Nanobody edits against a RelE/ParE family toxin

The target is a type II toxin-antitoxin system RelE/ParE family toxin from Roseburia inulinivorans, possibly one domain of it: MFKIIFYEDKNGKCELQRYLIELKRKADNGNKNARINLNKIVAYIDMLEEMGTRIGEPITKHLYGEIWELRPQGNRILYAYYENDTFILLHHFKKKTRKTPKRELEKAVNNLQDYRERMEK

The starting nanobody, numbered sequentially along the chain: QVQLQESGGGLVQAGGSLRLSCAASGSTFTIIYMGWYRQAPGKEREFVAGIDEDDNTYYADSVKGRFTISRDNDTVYLQMNSLKPEDTAVYYCAALLLPEDEDGPVPLYWGQGTQVTVSS

Backbone model:
């Protein structure tokens, strides 16, 4: 079993957490599509926590270097392994194309670097 | 309540074939993913084959060309051809199934496993 950390920037902001909170608000107000979307994302994160990358495609996929991708339908969560059986969820975006845009990958790489610099102090 | 039931395991000689089945039953649900995993004694459970909600199929390299995953409604199948002694393991069905009326997290569902033994 692995530990899951949500990346927060230097100001304590986490875009994935904000998105999940908004989905929860909509679901609590009766929006069925928001509830289904929230449940898919949470299930994929739980699978990563339980099995790591061994869960295989299509649930997760290696992209480049240290960056992996969780693939809940309509969404992508870029993550990386960080020591002591920990995965860091680095960046979330809504899927618009089949191939992960270079910009989104670069964001995840930058966030991983930022996390390392702040934690190695 | 969602339950997964595997069947079709058994003993077979090398070069032979088996077909595994996994039926999902219980409350009404939406299928996101179903897959097969295996665990040999003393080893970690490993991915074998998977099928997503659009019926795209995925295979571990060790089984490509020999195994075929398919689905008919709520039942997933694994056709295993050209079996080798190295394929001996307990095979587990796994699924992400979103019940329509349940709230809260939906974990990965696992079956109980079915033994496949390939003899020389």
């Amino acid at each position: 079993m692995f530990k899951i950390i949500f990346y927060e920037d230097k100001n304590g902001k986490c875009e994935l957490q904000r998105y999940l909170i908004e989905l929860k608000r909509k679901a609590d107000n009766g929006n069925k599509n928001a509830r289904i979307n929230l449940n898919k994302i949470v299930a994929y994160i739980d699978m990563l926590e339980e099995m790591g990358t061994r869960i295989g495609e299509p649930i997760t996929k290696h992209l480049y270097g240290e960056i992996w991708e969780l693939r809940p339908q309509g969404n992508r969560i870029l993550y990386a392994y960080y020591e002591n059986d920990t995965f860091i969820l680095l960046h979330h975006f809504k899927k618009k194309t089949r191939k992960t845009p270079k910009r989104e990958l670069e964001k995840a790489v930058n966030n991983l670097q930022d996390y390392r610099e702040r934690m190695e102090k | 309540q969602v339950q997964l039931q595997e069947s079709g395991g058994g003993l077979v000689q090398a070069g032979g074939s088996l077909r595994l089945s996994c039926a999902a039953s219980g409350s009404t649900f939406t299928i996101i993913y179903m897959g097969w995993y295996r665990q040999a004694p003393g080893k970690e459970r490993e991915f074998v084959a998977g099928i997503d909600e659009d019926d795209n199929t995925y295979y571990a390299d060790s089984v490509k060309g020999r195994f075929t995953i398919s689905r008919d409604n709520d039942t997933v199948y694994l056709q295993m051809n050209s079996l080798k002694p190295e394929d001996t393991a307990v095979y587990y069905c796994a699924a992400l199934l979103l019940p329509e009326d349940e709230d809260g997290p939906v974990p990965l569902y696992w079956g109980q496993g079915t033994q496949v033994t390939v003899s020389s």

All structures and binding outcomes here are computed predictions, not measurements.

The first trial makes T30I and I32E in CDR1, where Thr30 has no lasting target contact and Ile32 rests against the target's Lys40. Predicted binding is essentially unchanged, and the starting design remains the parent sequence. Ile30 reaches the target's Ile36, while Glu32 forms a salt bridge with Lys40 and hydrogen bonds to Tyr44 and the Gln73 backbone. However, the binder's Glu53 loses its own bridge to Lys40 and its Tyr37 leaves the target's Met51, so gains and losses may cancel.

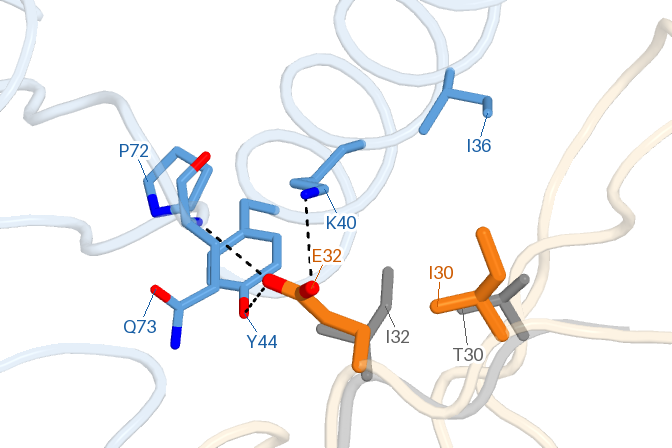
T30I and I32E near the target's Ile36, Lys40, Tyr44 and Gln73, with old side chains gray, new ones orange and target residues blue. Throughout, dashed lines are the polar contacts of just the one model drawn; the description keeps to bonds found in a majority of the models.

E53Y replaces a CDR2 glutamate that pairs with the target's Lys40 and lies against Gln73. The edit is predicted to diminish binding and is dropped. The variant cannot be placed reliably on the target. Tyrosine is bulkier and uncharged, so losing the parent's only salt bridge to Lys40 is a plausible cause.

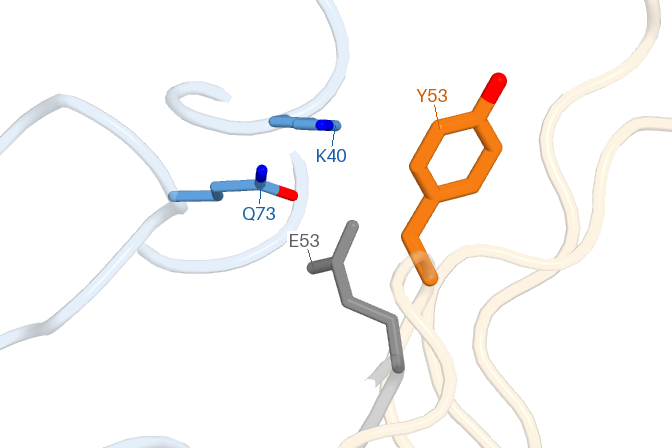
E53Y beside the target's Lys40 and Gln73.

Next, I32E is combined with E102L and G104D in CDR3. Ile32 contacts the target's Lys40, Glu102 makes a backbone hydrogen bond with Arg35, and Gly104 grazes Asn39. Predicted binding is improved, and this becomes the parent sequence. Glu32 forms a salt bridge with Lys40, while Leu102 lies against the target's Lys32 and Ile36 and makes a backbone hydrogen bond with Asn39. Asp104 still only grazes Asn39. Charge pairing and added nonpolar contact along the helix may both help, though their shares cannot be separated.

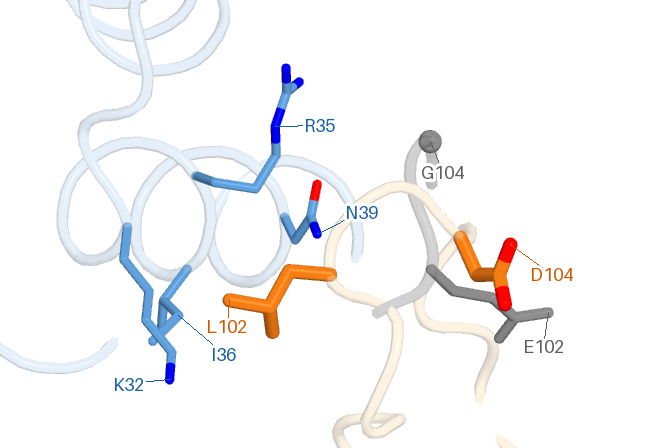
E102L and G104D along the target's Lys32, Arg35, Ile36 and Asn39.

P105L changes a CDR3 proline that has no regular contact with the target. Predicted binding is reduced, so the parent sequence stands. Leu105 does reach the target's Asn39, so the contacts do not explain the loss. Proline restricts the backbone and may be helping to shape this version of the loop.

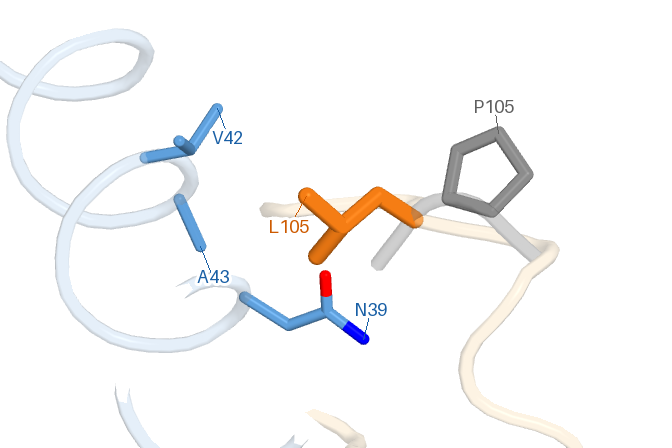
P105L near the target's Asn39, Val42 and Ala43.

Y58A, L102N and L108Q are tried together. Tyr58 in CDR2 covers the target's Glu57 and Pro58, Leu102 meets its Lys32, Ile36 and Asn39, and Leu108 in CDR3 sits on Met47. The set is predicted to diminish binding sharply and is discarded. No trustworthy complex emerges. Removing a ring and making two leucines polar probably weakens several nonpolar contacts at once.

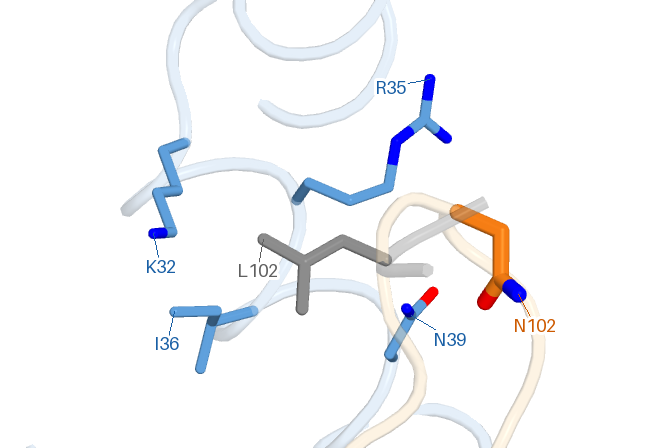
L102N, laid onto the parent's pose, with the target's Lys32, Arg35, Ile36 and Asn39.

Y33F, D52H and Y58A all face one target loop: Tyr33 in CDR1 lies on Pro58 and Ile59, Asp52 in CDR2 brushes Pro58, and Tyr58 covers Glu57 and Pro58. Predicted binding is greatly reduced, and the edits are dropped. The binding mode becomes uncertain. Y58A is shared with the previous trial, which suggests that the ring matters, but it is never tested alone.

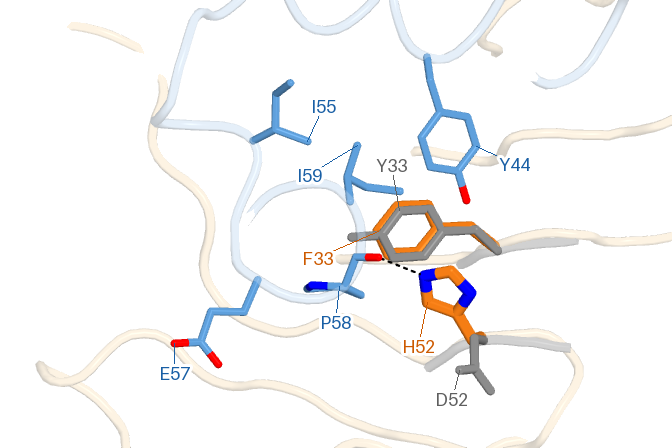
Y33F and D52H near the target's Tyr44, Ile55, Glu57, Pro58 and Ile59.

The following trial makes E32K, D52P, L98M and P107K. Glu32 pairs with the target's Lys40, Asp52 only brushes Pro58, Leu98 in CDR3 skims Ile36, and Pro107 has no persistent contact. Together they are predicted to boost binding, giving a new parent sequence. Pro52 now rests on the target's Pro58, Met98 reaches Ile36 and Lys40, and the framework's Arg45 gains contact with Met51. Neither new lysine engages the target. Closer nonpolar packing may outweigh the lost salt bridge, although no edit is isolated.

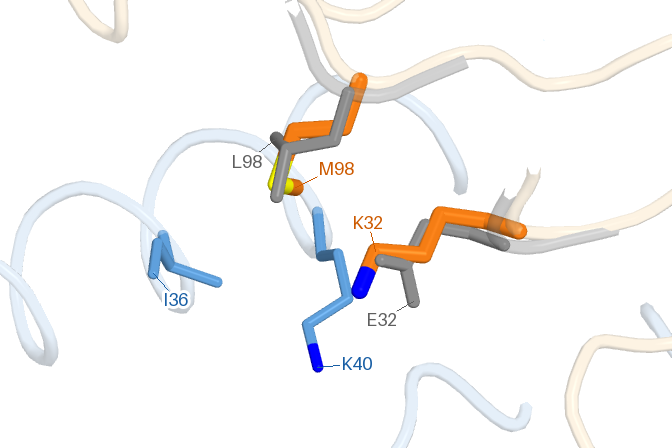
E32K and L98M with the target's Ile36 and Lys40.

L96M, M98I and D104Y alter CDR3, where Leu96 sits against the target's Tyr44 and Met47, Met98 against Ile36 and Lys40, and Asp104 at the edge of Asn39. Predicted binding is much reduced, and the parent sequence is kept. The variant has no dependable placement. The first two edits remain hydrophobic but change shape, and the third swaps a charge for a large ring, so poor fit against the helix is one possibility.

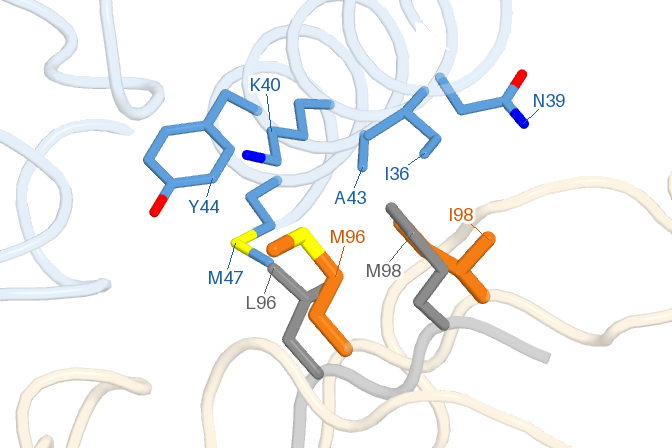
L96M and M98I facing the target's Ile36, Lys40, Tyr44 and Met47.

P52A, Y58I, L102D and D103E come next. Pro52 and Tyr58 both contact the target's Pro58, with Tyr58 also on Glu57; Leu102 meets the target's Lys32, Ile36 and Asn39, and Asp103 grazes Arg35. These edits are predicted to diminish binding severely and are not kept. With the complex uncertain, one can only infer that less cover for Pro58 and a charge beside Ile36 may be costly.

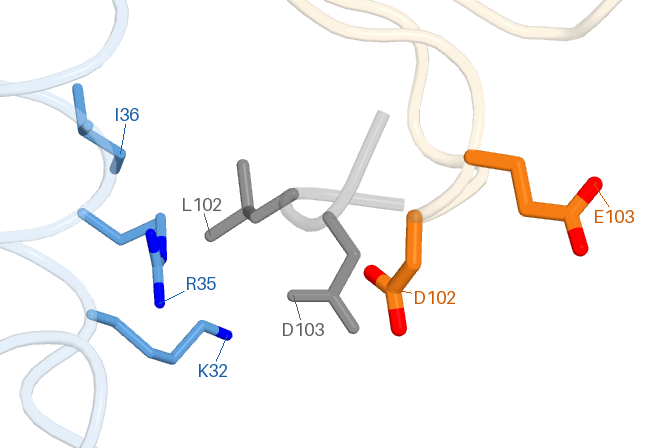
L102D and D103E, laid onto the parent's pose, near the target's Lys32, Arg35 and Ile36.

Y58F and D104W change the tyrosine on the target's Glu57 and Pro58 and the aspartate that skims Asn39. Predicted binding is strongly reduced, so the pair is set aside. Again there is no reliable arrangement to inspect. Either the missing hydroxyl or the large ring in CDR3 could be responsible.

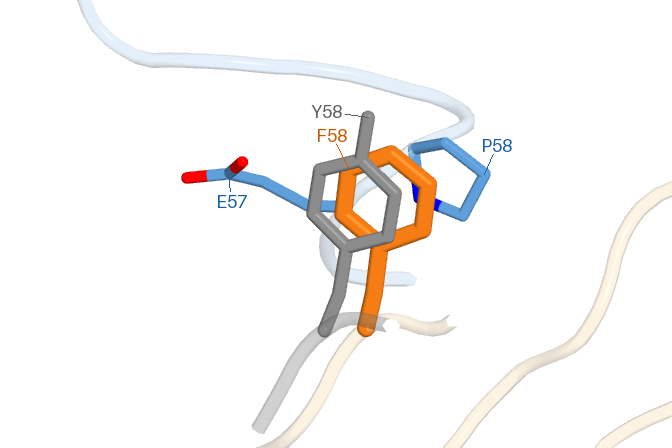
Y58F beside the target's Glu57 and Pro58.

K32E acts alone on the binder's Lys32, which makes no sustained target contact. It is predicted to boost binding and is carried into the parent sequence. Glu32 lies against the target's Lys40, forms a salt bridge with it and hydrogen bonds to Tyr44, while the binder's Arg45 leaves Met51. Replacing a like charge with an opposite one beside Lys40 is the likely benefit. This also suggests that the earlier set containing E32K gained in spite of that edit.

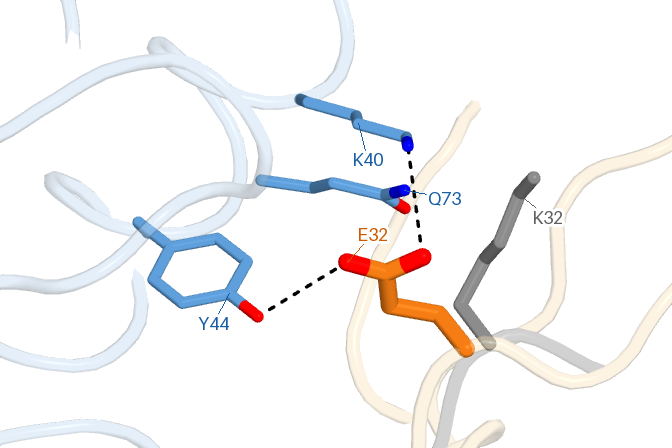
K32E with the target's Lys40, Tyr44 and Gln73.

Y58F returns alongside L96I. Tyr58 covers the target's Glu57 and Pro58, and Leu96 contacts Tyr44 and Met47. Predicted binding is reduced, and neither edit is retained. Both new residues keep those partners and Ile96 adds Ile59, but the binder's Glu32 no longer packs against Lys40. The contacts explain little; the lost hydroxyl or isoleucine's branching near the backbone may subtly alter the fit.

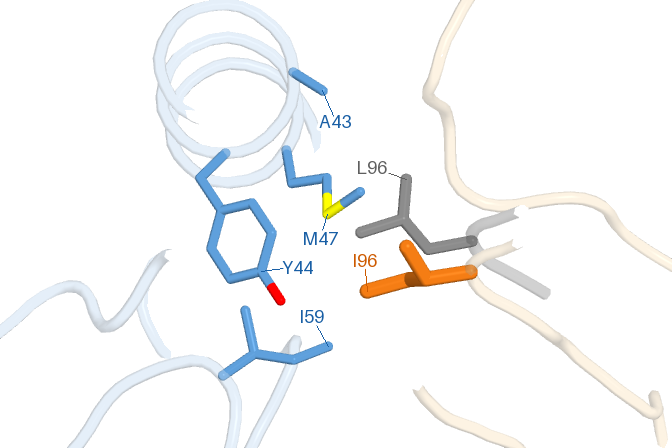
L96I among the target's Ala43, Tyr44, Met47 and Ile59.

T30I and P105L change two residues without stable target contacts. The pair is predicted to diminish binding, leaving the parent sequence as it is. Neither new side chain engages the target, although the binder's Met98 gains contact with Ile36. The contacts do not account for the result, which resembles that of P105L alone.

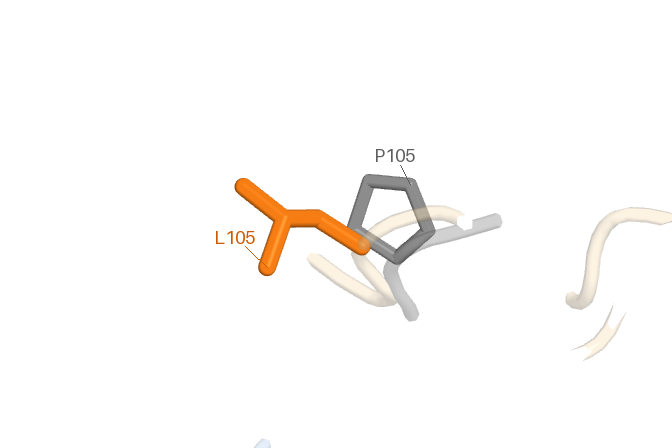
P105L, with no target residue close enough to be drawn.

E32I, P52D, L102E and D104G restore starting residues. In the parent sequence, Glu32 bonds with the target's Lys40 and Tyr44, Pro52 rests on Pro58, Leu102 lies along the target's Lys32, Arg35 and Ile36, and Asp104 has no firm contact. Predicted binding is greatly reduced, and the reversions are discarded. Ile32 keeps only packing with Lys40, Asp52 and Gly104 merely graze the target, and Glu102 disengages. The binder's Glu53 regains its bridge to Lys40 and Met98 reaches Ile36, apparently too little to offset the losses.

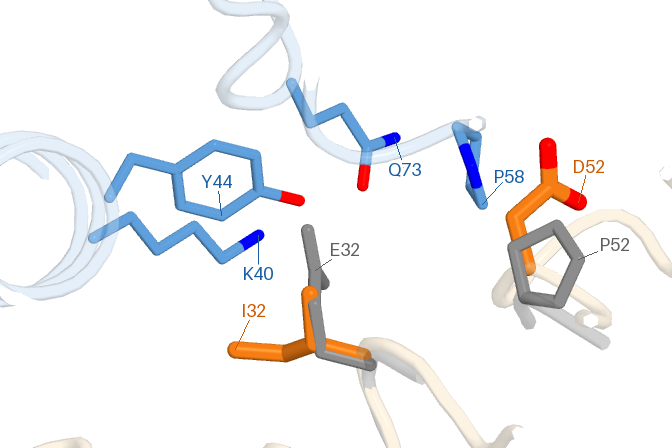
E32I and P52D near the target's Lys40, Tyr44, Pro58 and Gln73.

In P52N, M98L and P105L, the outgoing Pro52 contacts the target's Pro58, Met98 contacts Lys40, and Pro105 has no steady partner. The combination is predicted to diminish binding substantially and is dropped. Asn52 hardly reaches Pro58, Leu98 stays on Lys40, and Leu105 remains unengaged. Weaker packing on Pro58 may contribute, as may removing two backbone-restraining prolines.

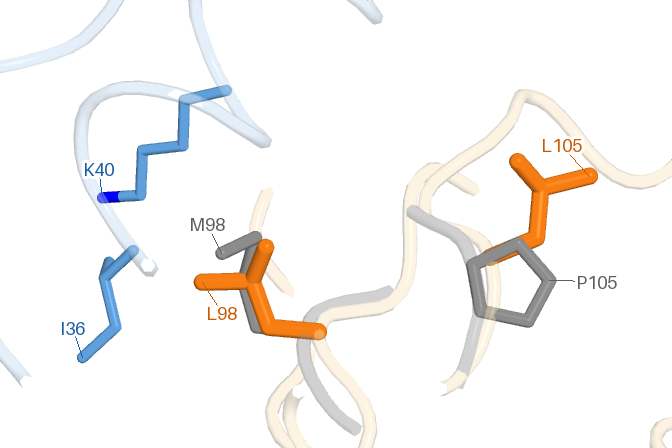
M98L and P105L with the target's Ile36 and Lys40.

E32I, M98L and L102E replace the glutamate bonded to the target's Lys40 and Tyr44, the methionine on Lys40, and the leucine along its Lys32, Arg35 and Ile36. Predicted binding is sharply reduced, so the parent sequence stays. Ile32 cannot make the polar bonds, Leu98 shifts to Ile36 and Asn39, and Glu102 leaves the surface. The binder's Glu53 bridges to Lys40 and Leu96 gains Ala43. Since Pro52 and Asp104 are retained, the loss points to the combined value of Glu32, Met98 and Leu102.

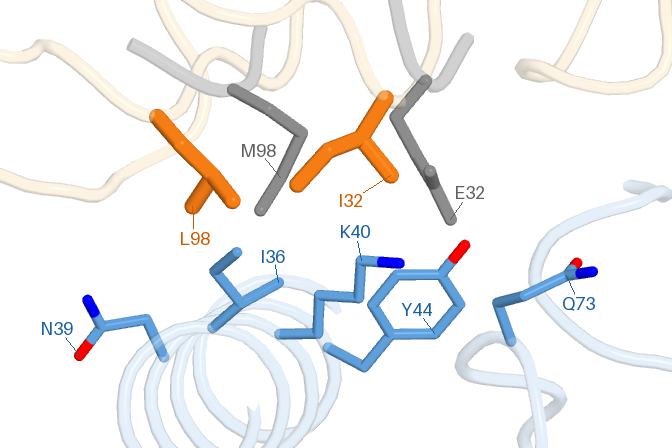
E32I and M98L near the target's Ile36, Asn39, Lys40 and Tyr44.

P99L and P105L replace two CDR3 prolines, neither in regular contact with the target. Predicted binding is improved, and both edits enter the parent sequence. Leu99 stays off the target and Leu105 only brushes Asn39. Elsewhere, the binder's Arg45 gains Met51 and a backbone hydrogen bond with Arg54, and Met98 moves from Lys40 to Ile36. Glu32 loses its packing on Lys40, and Leu102 its packing on the target's Lys32. The benefit is probably indirect, through loop shape. Every other variant containing P105L has lower predicted binding than its parent, so P99L or the pairing may be what matters.

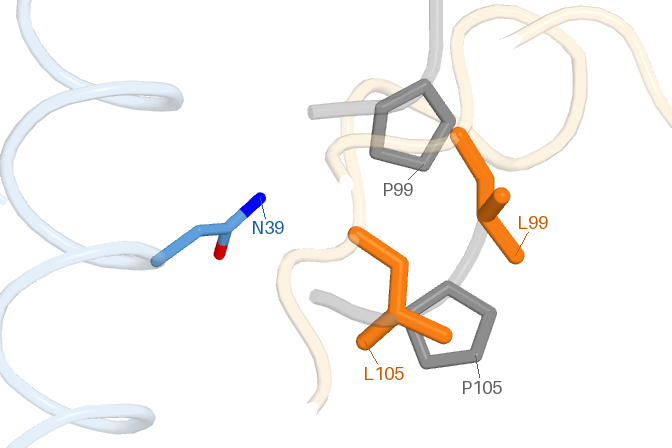
P99L and P105L with the target's Asn39.

This is the best design overall, with a confidently modelled interface and predicted binding far above that of the start. It carries I32E, D52P, L98M, P99L, E102L, G104D, P105L and P107K: QVQLQESGGGLVQAGGSLRLSCAASGSTFTIEYMGWYRQAPGKEREFVAGIPEDDNTYYADSVKGRFTISRDNDTVYLQMNSLKPEDTAVYYCAALLMLEDLDDLVKLYWGQGTQVTVSS

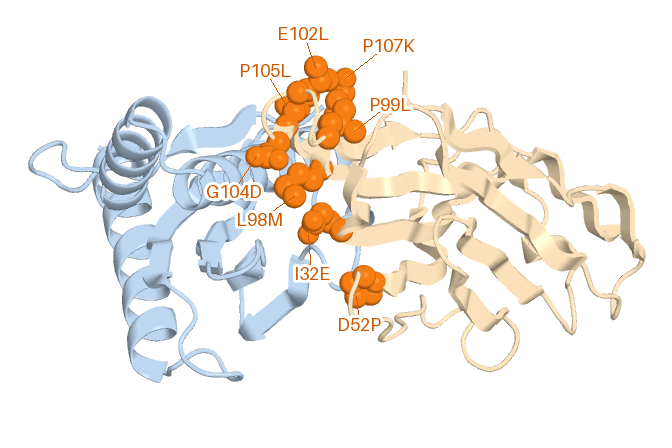
The whole final complex, with the target pale blue, the binder pale orange and side chains that differ from the start as orange spheres.

Against this target, the predictions favor an acidic residue at binder position 32 to pair with the target's Lys40, the only gain traced to a single edit. They also favor nonpolar cover for the target's Pro58 loop from Tyr33, Pro52 and Tyr58, and hydrophobic CDR3 side chains along the helix: Leu96 on Tyr44 and Met47, Met98 on Ile36, Val106 on Asn39, Lys40 and Ala43, and Leu108 on Met47. Leucine is the preferred residue among those tried at binder position 102. In the final model, the binder's Asp103 and Asp104 make backbone hydrogen bonds with the target's Asn39, and Asp104 forms a salt bridge with Arg35.

The framework, never edited here, also carries the modelled interface: Tyr37, Arg45, Phe47 and Trp110 cover the target's Met51 and Ile55 region, Glu44 pairs with Arg54, and Trp110 hydrogen bonds to Glu50. The predictions disfavor lysine at binder position 32, tyrosine at 53 and P105L without P99L. On weaker evidence from combined edits, they also disfavor replacing Tyr58 or Leu96, polar or acidic residues at 102, and large aromatics at 104.